# Edits to an antibody Fv against ABC-three component system middle component 1

The target is ABC-three component system middle component 1, from Gammaproteobacteria.

Target sequence: MIIDLIHQALASHGFSKVKSNDTTGFYVREKDTAIRFAVLHRLDELMKPGDLNAAINQCAPEEFLTDPAFKKNCDLICIHHLDKLAEFKSHEEQIFEIEEDPHFYKKYVLYYSEAEVKLKPSRS

Starting Fv, numbered sequentially along each chain: VH: QVQLQESGPGLVKPSETLSLTCTVSGFSVSDDISHWVRQAPGKGLEWLGVILASGGTRYNTPFTSRLTISVDTSKNQFSLKLSSVTAADTAVYYCARQGNLVIAHWGQGTLVTVSS VL: EIVLTQSPDFQSVTPKEKVTITCRASQSVSILLHWYQQKPDQSPKLLIKMISTLHSGIPSRFSGSGSGTDFTLTINSLEAEDAATYYCQQNFNLPPTFGQGTKLEIK

The two are predicted to dock like this:
Amino acid sequence: MIIDLIHQALASHGFSKVKSNDTTGFYVREKDTAIRFAVLHRLDELMKPGDLNAAINQCAPEEFLTDPAFKKNCDLICIHHLDKLAEFKSHEEQIFEIEEDPHFYKKYVLYYSEAEVKLKPSRS
Amino acid sequence: QVQLQESGPGLVKPSETLSLTCTVSGFSVSDDISHWVRQAPGKGLEWLGVILASGGTRYNTPFTSRLTISVDTSKNQFSLKLSSVTAADTAVYYCARQGNLVIAHWGQGTLVTVSS
Amino acid sequence: EIVLTQSPDFQSVTPKEKVTITCRASQSVSILLHWYQQKPDQSPKLLIKMISTLHSGIPSRFSGSGSGTDFTLTINSLEAEDAATYYCQQNFNLPPTFGQGTKLEIK
Repeated sequence: MIIDLIHQALASHGFSKVKSNDTTGFYVREKDTAIRFAVLHRLDELMKPGDLNAAINQCAPEEFLTDPAFKKNCDLICIHHLDKLAEFKSHEEQIFEIEEDPHFYKKYVLYYSEAEVKLKPSRS
Repeated sequence: QVQLQESGPGLVKPSETLSLTCTVSGFSVSDDISHWVRQAPGKGLEWLGVILASGGTRYNTPFTSRLTISVDTSKNQFSLKLSSVTAADTAVYYCARQGNLVIAHWGQGTLVTVSS
Repeated sequence: EIVLTQSPDFQSVTPKEKVTITCRASQSVSILLHWYQQKPDQSPKLLIKMISTLHSGIPSRFSGSGSGTDFTLTINSLEAEDAATYYCQQNFNLPPTFGQGTKLEIK
């Protein structure tokens, strides 16, 4: 599953998973004096950024949500399935709305199709 | 440099309210998470509660009816009030700062004795 | 509430020896397990954060290991100034909790 590949990539870069459910994993890495967080989320349906923020916050560890370092140093990596990669253009504005939202998380949307095992960022 | 310093009366009578203030420097109480922890003589560390950067509080269950933690951002201070004290509340009280998920900065501690 | 149980409660040790202290959690705390040192009449001092990361300024003779529910603090070559009480602490769930402490004394 594509989420397992991203999990392995996070682990290889020193992230540890603290909590997860079927769609979302919460990760932390502390190296030297720096702390980083990552959230890996399966985004089955595109949604408004505010709804996305609320969904992530609903399942986040309370210890993460309450520490200012989490929102300051957290990347939210969303994985979105498309039947075909050419469909990106029809969803482009919704995806950019998510990625350009300045609230809570630095957001990335990675999209893929089942015919290709490659992940593609919405921007190169 | 982060520093925390507890202040307040060292002696409190039973049934009265224990009141302590933590004065901080090197960070803003509105930007970080601030804890109170105590230690009875010869005993271990006991977490009392926290005030979050948002101003929200969380208290350890035995203290929810007696404990109030508050902040004064203009003085860069946060405070503890523990009502209806007994001899069991005699302890060294520490304030502490949490950053990056971990409590790393502690005040020196202040002994509060509950005695008539 | 997550209970942390340390072992031993007390240990008398000789300088230069290797010392191990264990901490067991009543349920998984993931990597959110930290170690503190407290000398008499002093406040706690952070030694190790997140199982194994030494806090700034802590000597390399200290190390931490473990996972999930079972954790170990190791002092590889004990120095006289290491005589103290050691606490593990978790903040995976509220309330954060401490172990009961392990007191090390020098023979």

Every structure and binding outcome here is a computed prediction, not a measurement.

## VH R58→Y

For VH R58→Y, the predicted binding verdict is strongly unfavorable. In the template (the best design so far, here the starting Fv), this CDR-H2 arginine forms a salt bridge with target E62. Tyrosine cannot supply the positive charge, which may be why the edited Fv has no reliable placement on the target. Arginine stays.

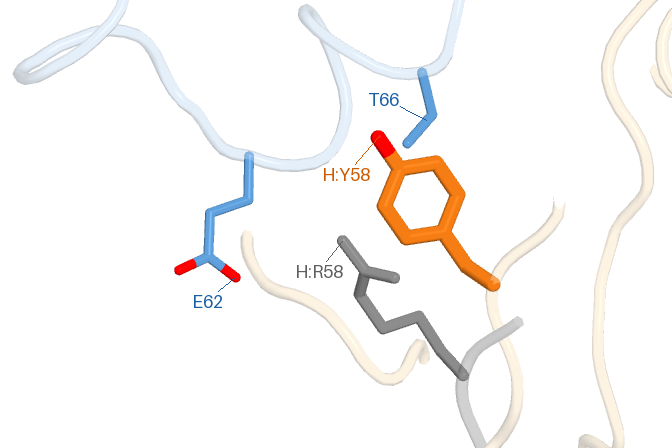
VH R58→Y beside target E62 and T66, with the old side chain gray, the new one orange and target residues blue. These views use one predicted model apiece and draw its polar contacts as dashes; a bond that most other predictions lack is treated as absent in the text.

## VL L32→F and F92→L

The VL L32→F and F92→L edits severely compromise predicted affinity. In the template, VL F92 rests against target V18, while VL L32 only grazes it. Exchanging the aromatic and aliphatic side chains leaves the complex uncertain, and the loss cannot be assigned to either edit. Neither is kept.

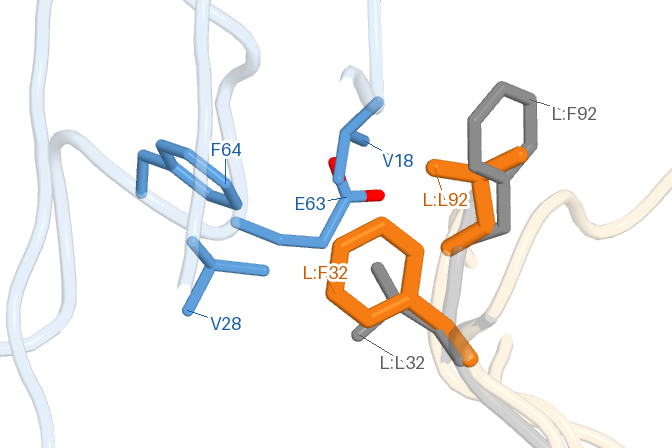
VL L32→F and F92→L, laid onto the template's pose, with target V18, V28, E63 and F64.

## VL S30→V

When it comes to VL S30→V, modelled binding gets much worse. The CDR-L1 serine lies against target V18, and valine might seem a natural hydrophobic partner, yet no convincing complex emerges. The position may need serine's small size or its hydroxyl. The template is unchanged.

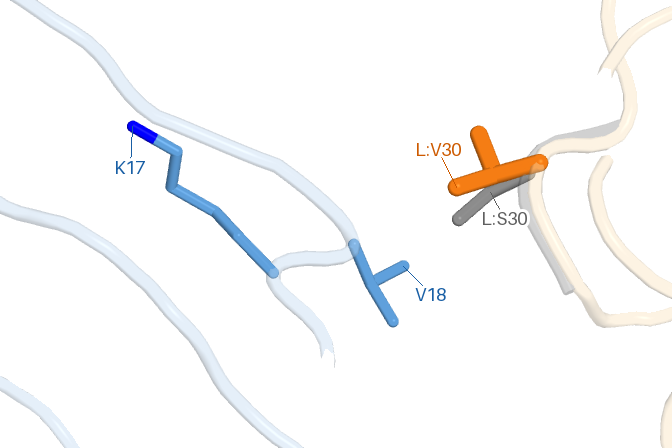
VL S30→V, laid onto the template's pose, with target K17 and V18.

## VL S30→Y

With VL S30→Y, predicted binding goes down sharply. Serine's contact with target V18 gives way to an unsettled pose. Tyrosine retains a hydroxyl but carries it beyond a bulky ring, suggesting that a hydroxyl alone is not enough. Serine remains.

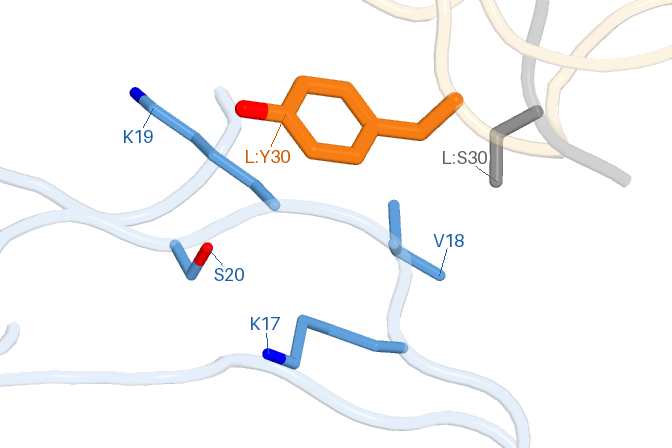
VL S30→Y beside target K17, V18, K19 and S20.

## VL S30→I and F92→R

The computed verdict on VL S30→I with F92→R is heavily unfavorable. Both original residues pack against target V18, whereas their replacements have no dependable contacts to inspect. Extra bulk at VL 30 and a charge beside the target's valine are both plausible causes. The pair is discarded.

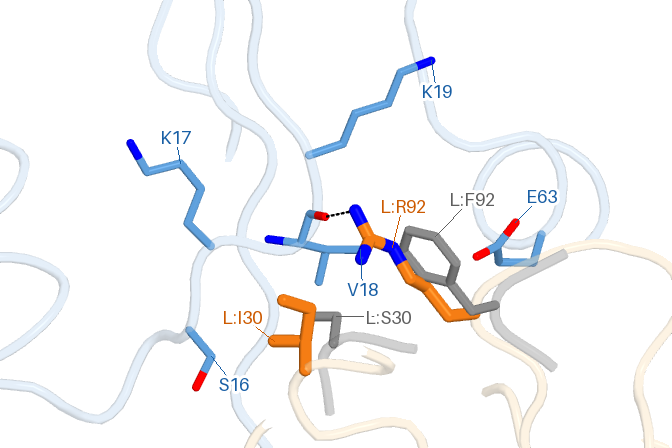
VL S30→I and F92→R with target S16, K17, V18, K19 and E63.

## VH I33→N

The VH I33→N edit boosts predicted affinity. Isoleucine in CDR-H1 leans on target D67 and P68; asparagine instead hydrogen-bonds to the backbone of target T66. A compact amide appears to serve better here than a hydrocarbon, perhaps because it satisfies an accessible backbone group. This design becomes the template.

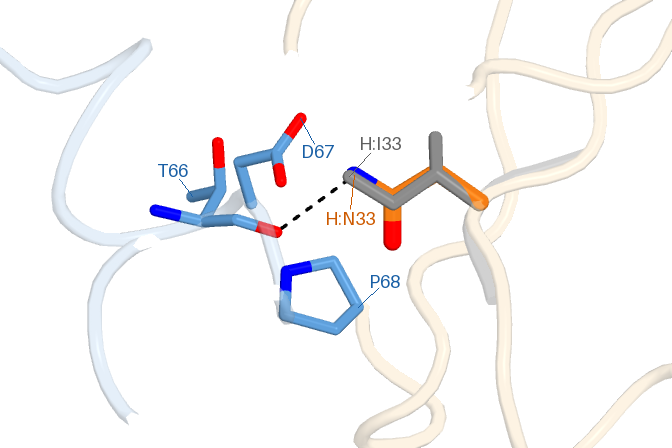
VH I33→N beside target T66, D67 and P68.

## VH G99→R and VL N93→H

When VH G99→R joins VL N93→H, modelled binding gets better. Neither position touches the target consistently, before or after. Elsewhere, VL F92 gains packing against target K19, while VL I31 loses target S16 and VL M50 loses target V28. These shifts do not explain the gain or show which edit matters. Both are carried forward.

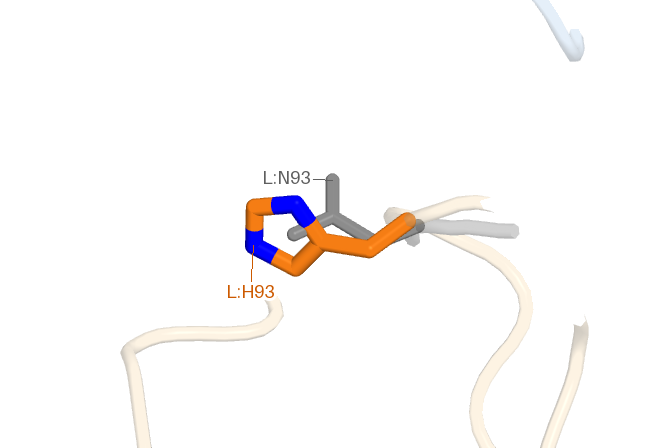
VL N93→H, with no target residue near enough to draw.

## VH L52→I and L101→Q

With VH L52→I and L101→Q, expected binding falls steeply. In the template, VH L52 contacts target T66, while VH L101 in CDR-H3 nestles among target I35, F37, E63, F64 and D67 and makes a backbone hydrogen bond to D67. The edited Fv cannot be placed reliably. A polar amide in that partly hydrophobic site is a likely cause, although the altered branching at VH 52 may contribute. Both leucines stay.

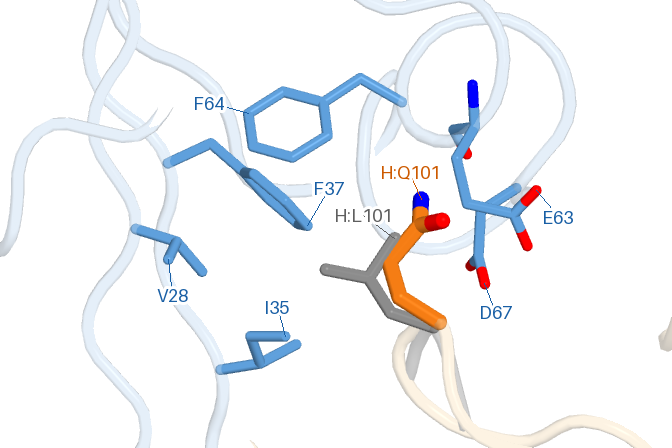
VH L101→Q, laid onto the template's pose, with target V28, I35, F37, E63, F64 and D67.

## VH N33→W and VL L32→F

For VH N33→W with VL L32→F, the predicted verdict is very unfavorable. VH N33 bonds to the backbone of target T66 and VL L32 brushes target V18, but the aromatic replacements yield no well-defined complex. Either could cause crowding, and neither is retained.

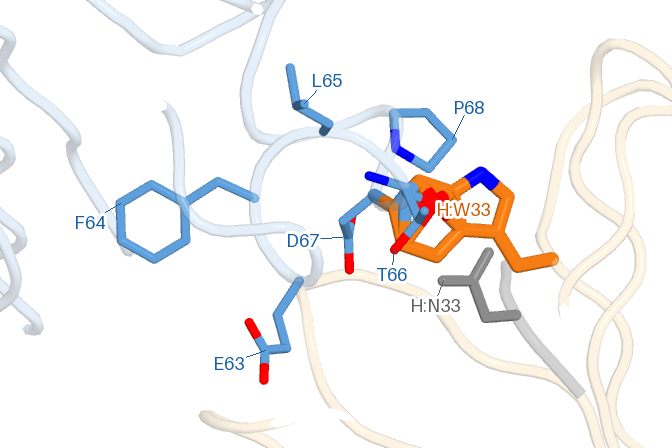
VH N33→W with target E63, F64, L65, T66, D67 and P68.

## VH N33→Y

The VH N33→Y edit greatly compromises computed affinity. The amide that bonds to target T66 is gone, and the pose becomes uncertain. This single edit suggests that a large ring fits poorly here, even one able to hydrogen-bond. The template keeps asparagine.

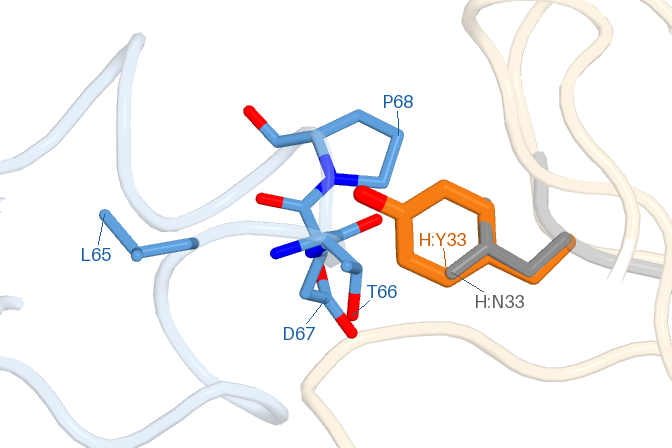
VH N33→Y, laid onto the template's pose, with target L65, T66, D67 and P68.

## VH L52→W and N100→Q

As for VH L52→W with N100→Q, predicted binding gets worse. Tryptophan preserves the contact with target T66, and VL L94 gains packing against target E62. Glutamine still meets target I35 but lacks asparagine's hydrogen bond to the backbone of target T33. That loss may account for the decline, though tryptophan could share the blame. Both edits are dropped.

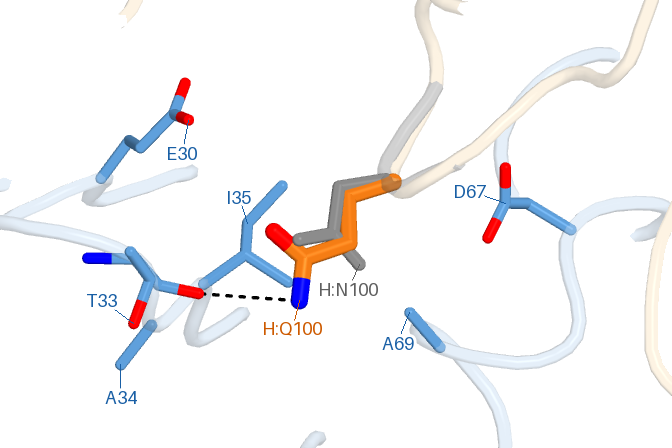
VH N100→Q with target E30, T33, A34, I35, D67 and A69.

## VH L52→K

With VH L52→K, modelled binding goes down. Lysine still lies against target T66, while VL M50 and VL L94 gain packing on target V28 and E62, respectively. The contacts therefore do not explain the decline, though partly burying a charge may carry a cost. Leucine is retained.

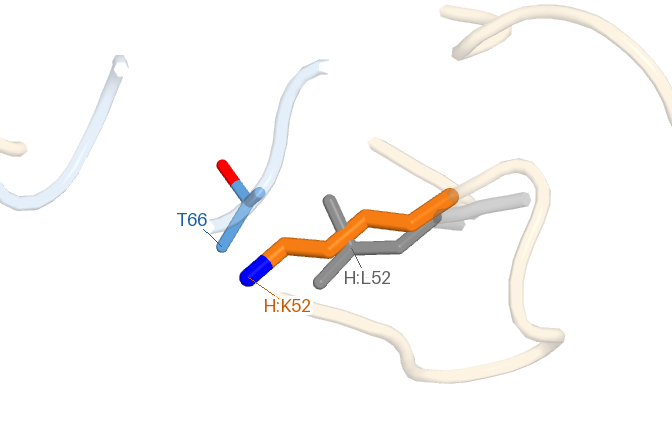
VH L52→K beside target T66.

## VL H93→Q and L94→Y

The predicted verdict on VL H93→Q with L94→Y is neutral. Glutamine just reaches target E63, where histidine has no lasting contact. Leucine only skims target E62, whereas tyrosine packs against target E62, E63 and T66 and hydrogen-bonds to T66. The added contacts bring no clear benefit, possibly because covering acidic groups costs hydration. The template stands.

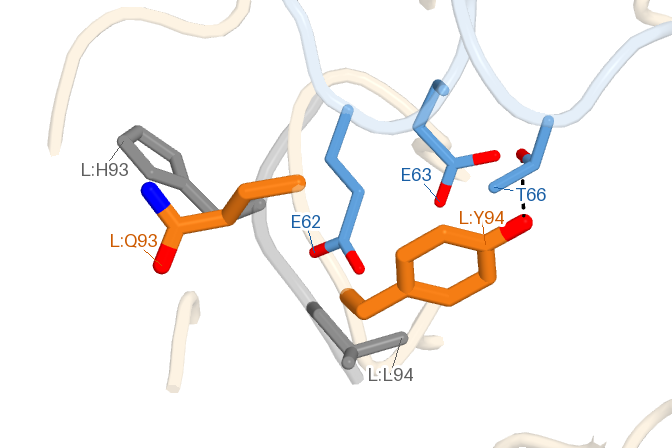
VL L94→Y and H93→Q with target E62, E63 and T66.

## VH N100→H and VL L94→K

The VH N100→H and VL L94→K edits boost expected affinity. Histidine gives up the bond to the backbone of target T33, keeps target I35, and adds both packing and a hydrogen bond with target E30. Lysine turns a marginal contact with target E62 into packing and a salt bridge. Each edit thus engages a carboxylate, and either could underlie the gain. Both enter the template.

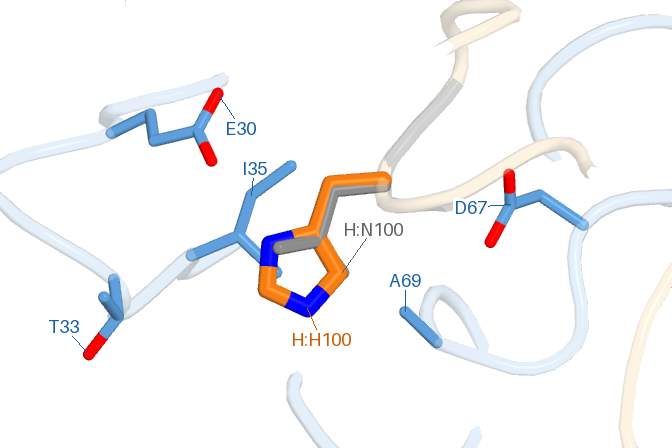
VH N100→H with target E30, T33, I35, D67 and A69.

## VH L101→H

When it comes to VH L101→H, predicted binding gets far worse. Histidine keeps the backbone hydrogen bond to target D67 but packs only against target E63, abandoning leucine's packing on target I35, F37, F64 and D67. VH Q98 also loses its hydrogen bond to target D67. As with glutamine, a polar side chain seems ill suited to this hydrophobic cluster. Leucine stays.

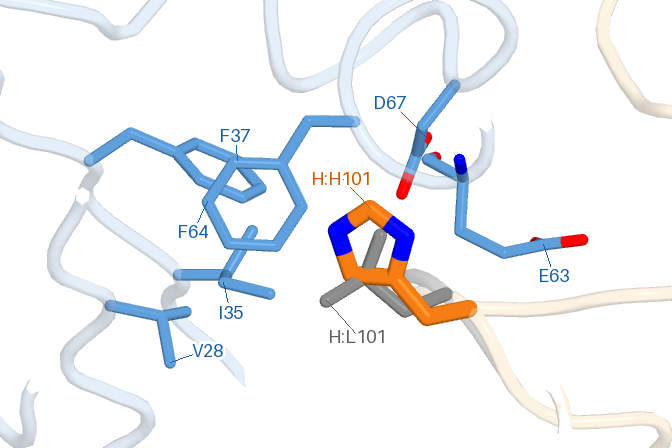
VH L101→H with target V28, I35, F37, E63, F64 and D67.

## VH I33→N, G99→R and N100→H with VL N93→H and L94→K

The best design overall carries these five edits and is predicted, with a confidently modelled interface, to bind far better than the starting Fv.

Final sequence: VH: QVQLQESGPGLVKPSETLSLTCTVSGFSVSDDNSHWVRQAPGKGLEWLGVILASGGTRYNTPFTSRLTISVDTSKNQFSLKLSSVTAADTAVYYCARQRHLVIAHWGQGTLVTVSS VL: EIVLTQSPDFQSVTPKEKVTITCRASQSVSILLHWYQQKPDQSPKLLIKMISTLHSGIPSRFSGSGSGTDFTLTINSLEAEDAATYYCQQNFHKPPTFGQGTKLEIK

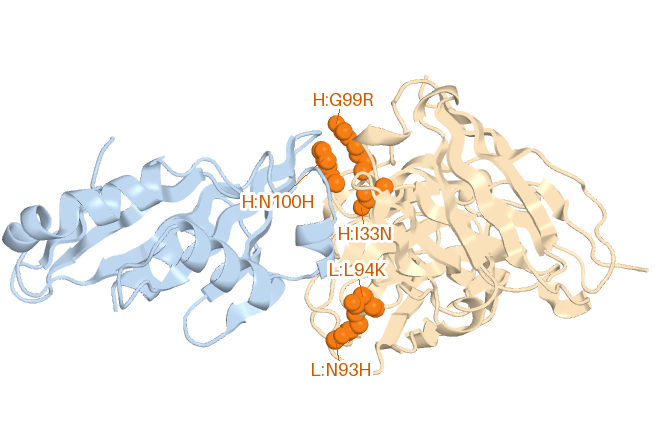
The final complex, with the target pale blue, the binder pale orange and side chains that differ from the start as orange spheres.

The predictions favor hydrophobic contact at two sites. VH L101 meets target I35, F37 and F64, while VL I31, L32 and F92 gather around target V18, whose backbone hydrogen-bonds to the small VL S30. The target's acidic residues take positive or hydrogen-bonding partners: VH R58 and VL K94 for E62, VL K49 and VH H100 for E30, and VH Q98 for D67. Target T66 is best served by a compact amide at VH 33 and leucine at VH 52.

The same predictions argue against polar replacements at VH 101, large rings at VH 33, bulkier side chains at VL 30, lysine at VH 52 and removal of the positive charge at VH 58.